Fitting an antibody to the loops of pseudoazurin

How does an antibody grip a surface where oily and charged groups sit side by side? This site on the bacterial protein pseudoazurin is made mostly of loops, which present prolines, leucines and methionines alongside a histidine, a run of acidic residues and several basic ones. Covering the nonpolar parts risks cutting the polar ones off from water.

The target sequence: MKKSLFALLLTASVSAFAANYEVKMLNNGAEGGMVFEPGFVKAAVGDTVTFKPTHKGHWVQSKAVPEGVEGFLSEEDKEFTLKLTKEGVYVYTCPPHRLMNMSGVIQAGKAVNKAQAQAAVEEMEKRAMQNKGRLKKYLEQVK

The starting antibody variable domains: VH: QVQLVQSGAEVKKPGASVKVSCKAFGYTFTDYDIHWVRQAPGQGLEWVGWIKPDNGFTNYAQKFQGRVTMTRDTSISTAYMELSRLRSDDTAVYYCARLPSYRNKNAIWGQGTMVTVSS VL: DIQMTQSPSSVSASVGDRVTIACRASESIYDRLNWYQQRPGKAPQLLIYAASKLQSGVPSRFSGSGSGTDFTLTINSLQPEDFATYYCQQSLETPLTFGGGTKLEIK

Predicted structure:
């Protein structure tokens, strides 16, 4: 009886502001060429990540998402906002620059799918011809 | 008007190198990737690689890795592809191209450069 | 790498016929597919981009459809100038890959 009122108050207090994180899509950045900045984002469920087309020729494709989340593919040179609807790790790339390891990692809450994300990162690192290890370093920041 | 103009045909012996040029006209050269695509006689199209003229970054198809070098000179809006240790099966027409994007609906292909490798 | 399988490899048709060319990707490429026409001795020319969008200046008898893995190019009311080889190409990711081509022969 008393616990149901306490639970109702907790759900009301949890509906605070969602944060928005900006990620720039760059030809050149602090971590080298063909880069998302920042390459790792730690966020919460309900937050958004906005990909800014700061330089031309870039877009975003998911390579791993938490179970139950649809994959995403944005349009070239357009701003794209991703809503983080489930806990876990989101791995993405810029497809035309995949071989340069233009890629990144988002963690929303707990890393519930870390093994799946790690498998995707390993495959992407195997195929990368430049900036090797970049995406692996982002995944190491998970948790 | 937007166009890509390539250097003329080349005849080479096995083991030599060739360098093909691709000059851009009518647009901001550093805004778009330049792709190189080749076509052997009677065959289909094969992607060789690309260069981003802004920063000079390149990627090559695996089969050309170690034999191809793509460069550019932004002061004259010109991209280059150099293929070394030529073999007879490198005989092809080599195209430079700017491929379609959301902002630029036109594919812009150079006229092609025939490279013949024969003993 | 994404493999592009094109069929048929060749087709013979008469002026006025309707021709359909198929292209299949080894994995989903969404709508990131281009169609090119190549006349003998010429560079490829873009016909269709984004699977279904007609390039400026291309006759309306050309159309494209499909998404995901299965795509078609349709030529309605075939004309003598349509004698050429047609290529599909995925534009999703590098390395870029082309279909093997379809040679269209007009009787």

Structures and outcomes alike are computed rather than measured, reflecting how a model judges each variant's interface. Numbering is sequential along each chain, not by an antibody scheme.

Good or bad for binding: heavy-chain Asp33Gln? Prediction: bad. The aspartate, in CDR-H1, hydrogen-bonds to target His97, whereas the glutamine candidate cannot be placed reliably on the target. Glutamine can also form hydrogen bonds, so that ability alone seems insufficient here. The starting design remains the current lead.

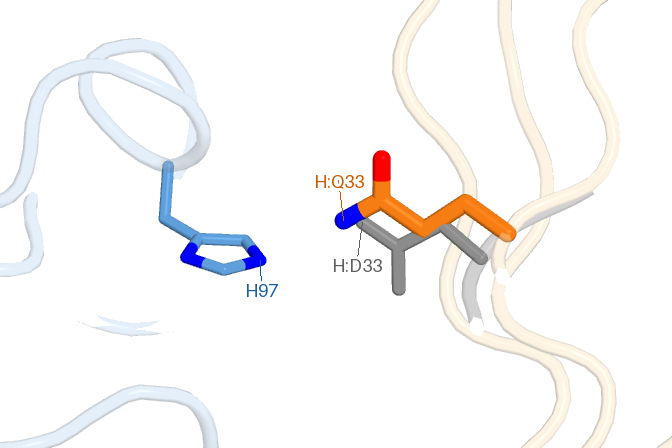
Heavy-chain Asp33Gln is shown beside target His97, with the old side chain gray, the new one orange and the target's residues blue. Here and below, any dashes link polar atoms that lie close in one sampled model; the description keeps to bonds found in a majority of the models.

Would heavy-chain Asn55Leu with Tyr102Arg be a step backward? Prediction: no, a large step forward. In CDR-H2, position 55 trades a hydrogen bond to the backbone of target Asn27 for contact with Asn28. In CDR-H3, the tyrosine lies against target Glu76 and Lys78, while the arginine forms a salt bridge with Glu75. A positive charge plausibly suits this acidic loop, though either mutation could be responsible. Both are carried forward.

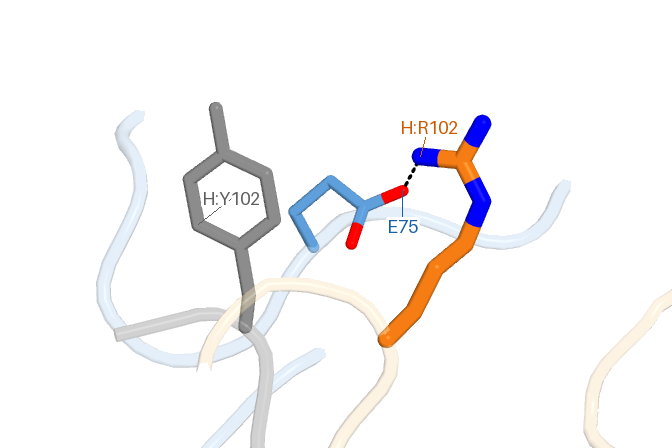
Heavy-chain Tyr102Arg appears near target Glu75, with the old binder laid onto the new pose.

Would the antibody bind better or worse after heavy-chain Asp31Ser and Asp54Gln plus light-chain Arg32Trp and Thr94Tyr? Prediction: far worse, with no dependable bound arrangement. In the current lead, the aspartates engage target Lys56 and Asn27, the arginine pairs with target Glu75, and the threonine nestles against target Pro96. Lost charges or added bulk could be to blame, but their effects cannot be separated.

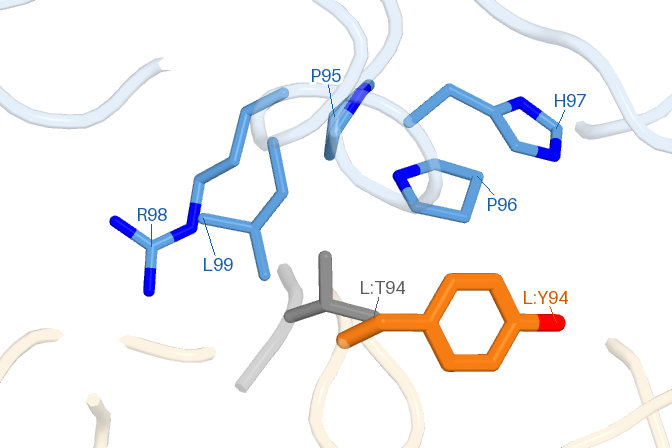
Light-chain Thr94Tyr is drawn with the target loop from Pro95 to Leu99.

Does light-chain Pro95Leu weaken binding? Prediction: yes, greatly. This CDR-L3 proline only grazes target Arg98 and Leu99. Leucine makes fuller contact with Leu99, but salt bridges disappear between heavy-chain Arg102 and target Glu75, and between light-chain Asp1 and target Arg98. Proline's rigid ring may be holding the antibody loop in shape.

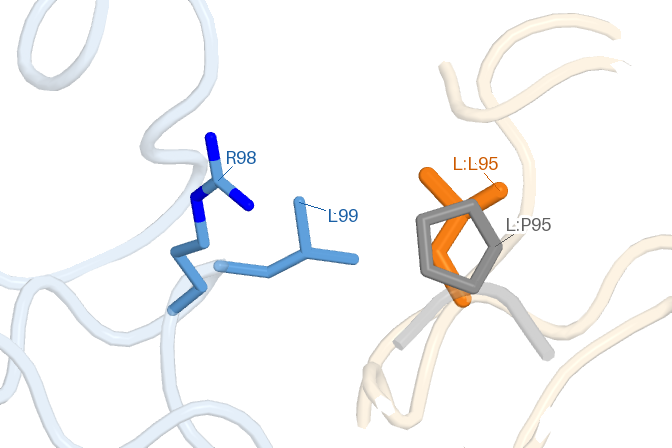
Light-chain Pro95Leu is shown with target Arg98 and Leu99.

Is a candidate with heavy-chain Asp54Glu and light-chain Thr94Ser worth synthesizing for tighter binding? Prediction: yes, likely worth it. Glutamate keeps the hydrogen bond to target Asn27. Serine keeps threonine's hydrogen bonds to target Pro95, Pro96 and Arg98 and adds contact with Leu99, perhaps because losing a methyl group eases the fit. Elsewhere, heavy-chain Lys52 gains a hydrogen bond to target His97. Both mutations join the current lead.

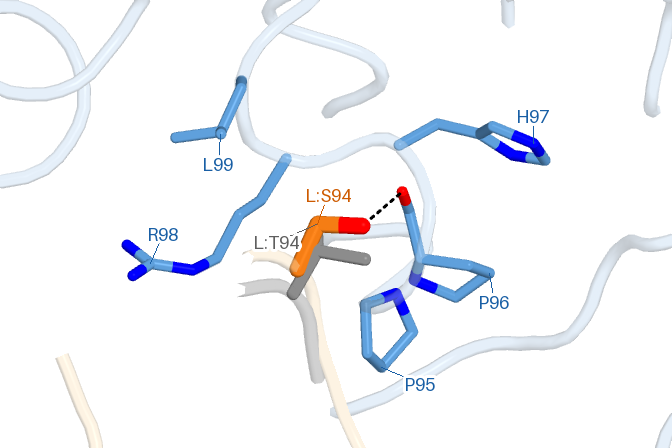
Light-chain Thr94Ser appears beside target Pro95 through Leu99.

True or false: with heavy-chain Leu55Ile and light-chain Leu92Ile, the antibody no longer binds as well as the current lead? Prediction: true, it binds far less well. Position 55 shifts from target Asn28 to Asn27, and position 92, in CDR-L3, keeps target Leu73 but loses target Pro95. Heavy-chain Lys52 also lets go of target His97. Isoleucine branches nearer the backbone than leucine, so shape is the likely problem at one or both positions.

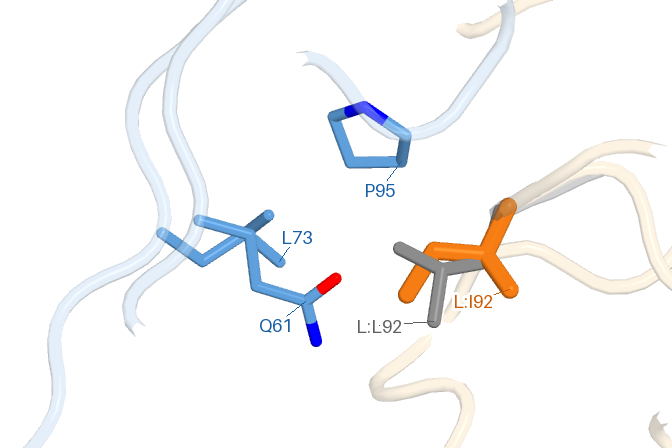
Light-chain Leu92Ile is drawn with target Gln61, Leu73 and Pro95.

Good or bad for binding: light-chain Arg32Lys? Prediction: good. The CDR-L1 arginine rests on target Leu73 and hydrogen-bonds to the backbone of Ser74, while lysine merely brushes Leu73. Hydrogen bonding to target Glu76 meanwhile passes from heavy-chain Ser101 and Arg103 to Arg102. The local contacts do not explain the gain, although CDR-H3 may settle more comfortably. The lysine is kept.

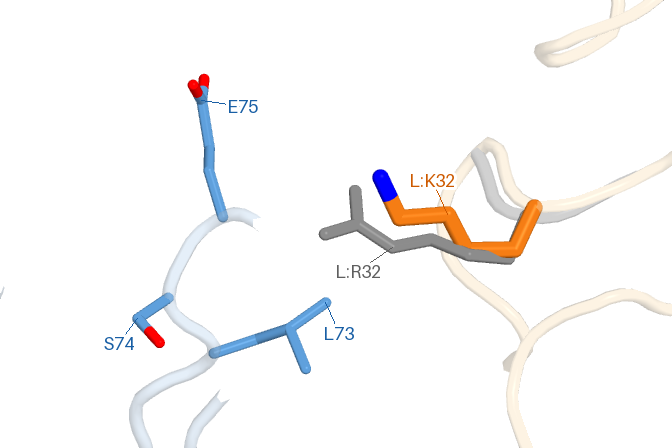
Light-chain Arg32Lys is shown near target Leu73, Ser74 and Glu75.

Would heavy-chain Asp33Tyr with light-chain Gln55Lys be a step backward? Prediction: yes, binding worsens sharply. The aspartate has no lasting target contact in the current lead. Tyrosine leans on target His97 and hydrogen-bonds to it, but heavy-chain Lys52 loses both His97 and target Met34, suggesting that the two antibody side chains compete. Light-chain position 55, in CDR-L2, holds no regular contact in either form.

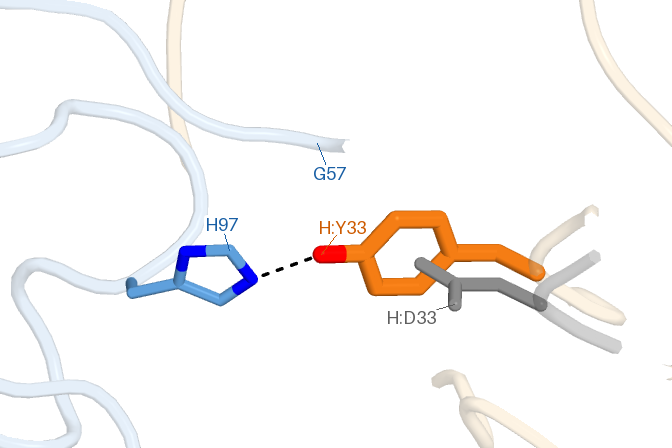
Heavy-chain Asp33Tyr appears with target Gly57 and His97.

Would binding be better or worse after light-chain Ser52Asn and Gln55Lys? Prediction: neither, it should be similar. Neither CDR-L2 position engages the target consistently before or after, though light-chain Asp1 loses its salt bridge to target Arg127. This points toward the tyrosine as the previous candidate's problem. The current lead is unchanged.

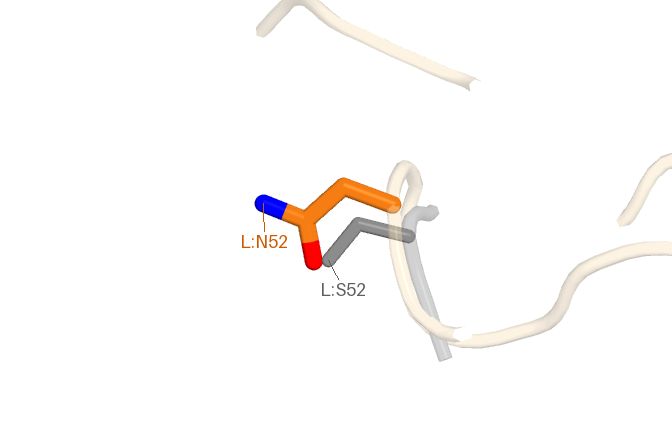
Light-chain Ser52Asn is shown with no target residue near enough to draw.

Does heavy-chain Asp33Tyr with Asn104Leu weaken binding? Prediction: yes, severely. Position 104, in CDR-H3, makes no persistent target contact either way. Tyrosine again gains a hydrogen bond to target His97, and heavy-chain Lys52 again leaves target His97 and Met34, now turning to the backbone of target Lys56. The repetition strengthens the case for a conflict between positions 33 and 52.

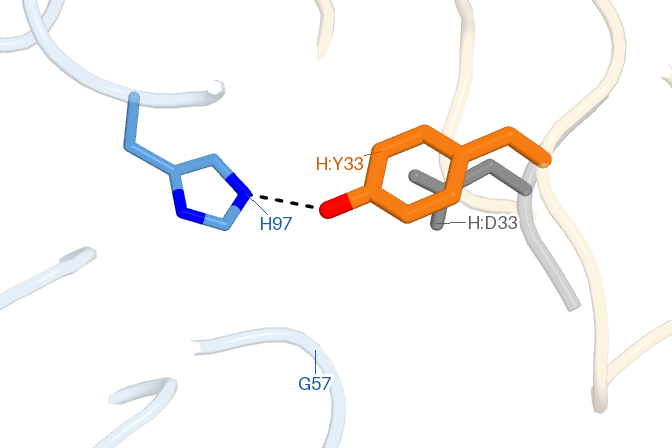
Heavy-chain Asp33Tyr is drawn beside target Gly57 and His97.

Is heavy-chain Leu55Met with light-chain Lys32Gln, Glu93Arg and Ser94Arg worth making for tighter binding? Prediction: no, it probably binds far worse, and no trustworthy complex emerges. In the current lead, light-chain Glu93 forms a salt bridge with target Arg98, and light-chain Ser94 fits against the same loop. Long, positive side chains there could bring repulsion and crowding, though the changes near target Asn28 and Leu73 may contribute.

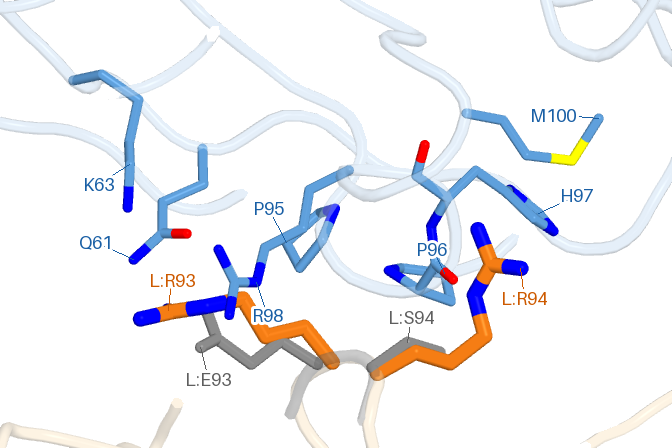
Light-chain Glu93Arg and Ser94Arg are laid onto the earlier design's pose near target Lys63, Pro96 and Arg98.

True or false: with heavy-chain Arg102Asn and light-chain Glu93Tyr, binding falls short of the current lead? Prediction: true, it binds less well. Asparagine preserves arginine's hydrogen bonds to target Glu76 but offers the acidic loop no charge. Tyrosine adds a hydrogen bond to target Gln61 while giving up the salt bridge to Arg98, and light-chain Asp1 loses its salt bridges too. The new contacts apparently cannot repay the lost charge pairing.

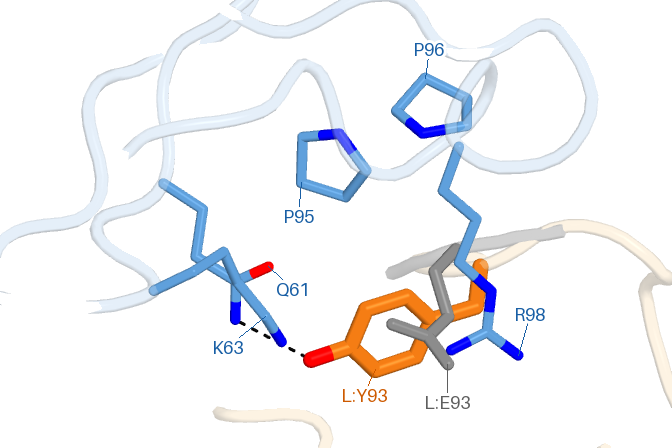
Light-chain Glu93Tyr is shown with target Gln61, Pro95 and Arg98.

Good or bad for binding: heavy-chain Asp33Tyr and Lys52Glu with light-chain Ile29Val and Leu96Ile? Prediction: good. Tyrosine takes over the hydrogen bond to target His97, while position 52, now glutamate, withdraws from target His97 and Met34. Neither light-chain position has a stable target contact before or after. Removing the lysine may resolve the suspected conflict, though no candidate isolates that effect. All four mutations enter the current lead.

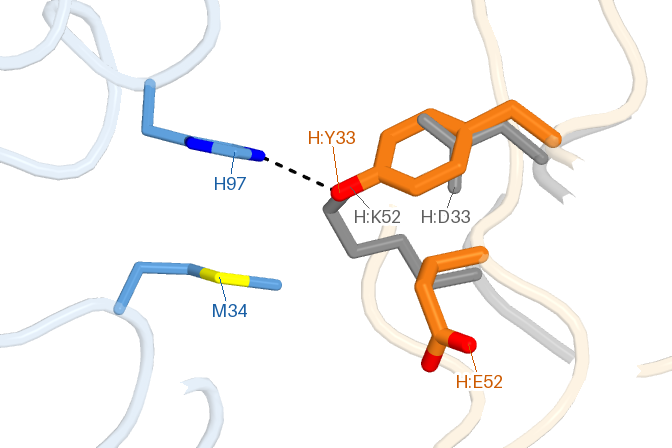
Heavy-chain Lys52Glu and Asp33Tyr appear with target Met34 and His97.

Would light-chain Lys32Arg with Ser94Thr be a step backward? Prediction: yes, binding worsens. Arginine regains fuller contact with target Leu73, but position 94 loses its backbone hydrogen bond to target Pro95, and heavy-chain Arg102 slips off target Glu76. The larger side chains may shift how the antibody sits.

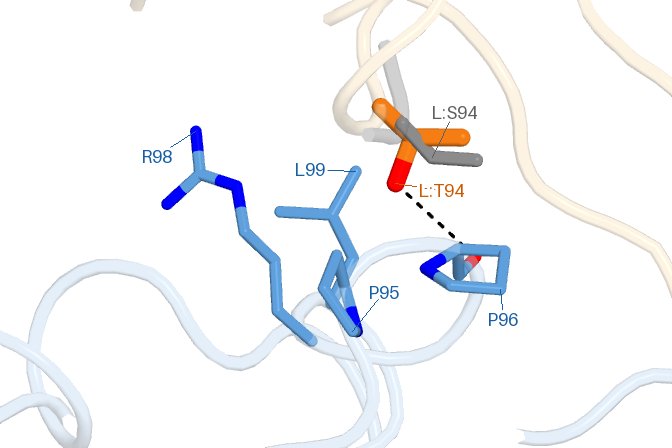
Light-chain Ser94Thr is drawn with target Pro95, Pro96, Arg98 and Leu99.

Would the antibody bind better or worse after light-chain Ser94Thr alone? Prediction: worse, apparently. Threonine makes the same contacts as serine along the target loop, so these do not explain the result. Next door, however, light-chain Pro95 loses target Leu99, hinting that the extra methyl group disturbs a close fit. Serine stays.

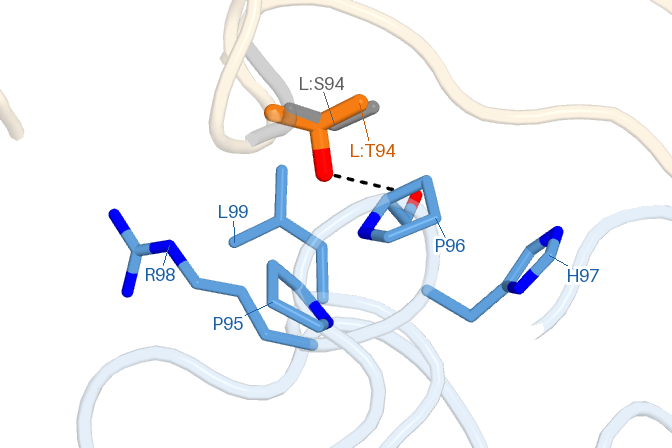
Light-chain Ser94Thr is shown against target Pro95 through Leu99.

Does light-chain Pro95Gly weaken binding? Prediction: yes, drastically. The proline rests against target Leu99, and with glycine the antibody finds no convincing placement. Since both bulky leucine and flexible glycine fare badly, proline's restraint on the backbone is probably what matters.

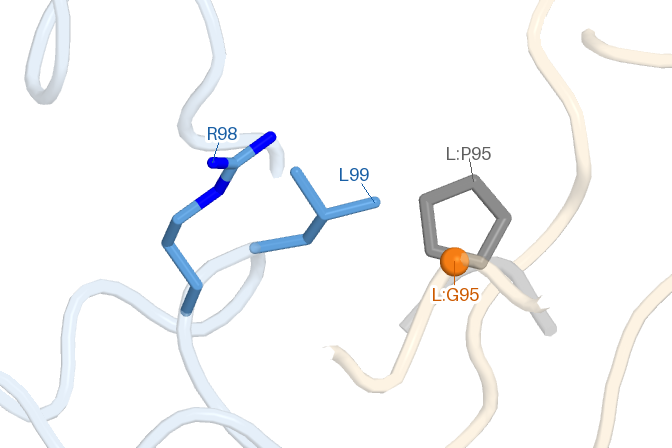
Light-chain Pro95Gly appears near target Arg98 and Leu99.

Is heavy-chain Thr58Gln, Arg102Lys and Arg103Val with light-chain Tyr30Asn worth synthesizing for tighter binding? Prediction: no, it probably binds worse. Position 58 keeps its backbone hydrogen bond to target Gln130, and position 30 still meets target Leu73. In the current lead, the arginines form salt bridges with target Glu75, Glu76 and Asp77. Lysine scarcely reaches that loop and valine only rests against Glu76, making the lost bridges a likely but unproven cause.

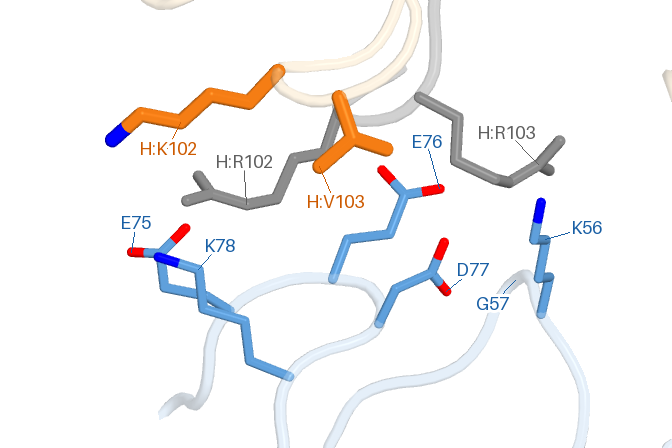
Heavy-chain Arg102Lys and Arg103Val are drawn with target Lys56 and Glu75 through Lys78.

The best design overall carries heavy-chain Asp33Tyr, Lys52Glu, Asp54Glu, Asn55Leu and Tyr102Arg, with light-chain Ile29Val, Arg32Lys, Thr94Ser and Leu96Ile. Its interface is modelled with confidence, and it is predicted to bind far better than the starting antibody.

Its sequence: VH: QVQLVQSGAEVKKPGASVKVSCKAFGYTFTDYYIHWVRQAPGQGLEWVGWIEPELGFTNYAQKFQGRVTMTRDTSISTAYMELSRLRSDDTAVYYCARLPSRRNKNAIWGQGTMVTVSS VL: DIQMTQSPSSVSASVGDRVTIACRASESVYDKLNWYQQRPGKAPQLLIYAASKLQSGVPSRFSGSGSGTDFTLTINSLQPEDFATYYCQQSLESPITFGGGTKLEIK

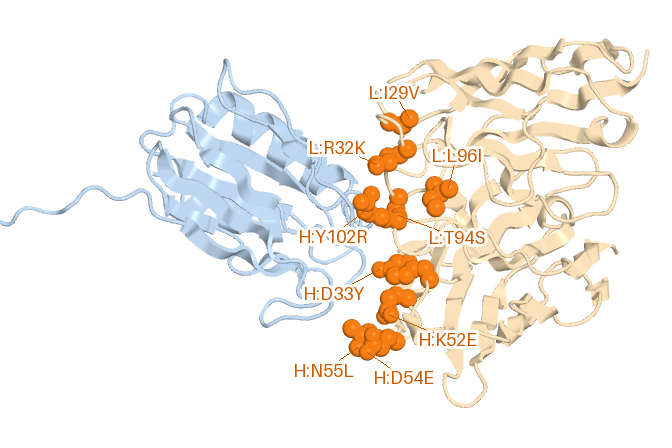
The whole complex shows the target in pale blue and the antibody in pale orange, with side chains that differ from the start as orange spheres.

What, then, does this target want? Along its loop from Pro95 to Leu99, the predictions favor a closely fitted CDR-L3, with a small serine at light-chain 94 and a rigid proline at 95, each supported by single mutations. Combined mutations suggest keeping light-chain Leu92 for nonpolar contact and Glu93 to pair with target Arg98. Lysine is preferred to arginine at light-chain 32.

On the heavy chain, the predictions favor arginines at 102 and 103 facing the target's acidic loop, and leucine at 55 near target Asn27. Heavy-chain Trp50 and Phe57, never varied, supply aromatic surfaces for target His97 and the nearby methionines. Tyrosine at heavy-chain 33 can hydrogen-bond to that histidine, but is favored only in the candidate that also replaces Lys52. The predictions argue against crowding or loosening CDR-L3, stripping charges that complement the target, and assuming that isoleucine can stand in for leucine.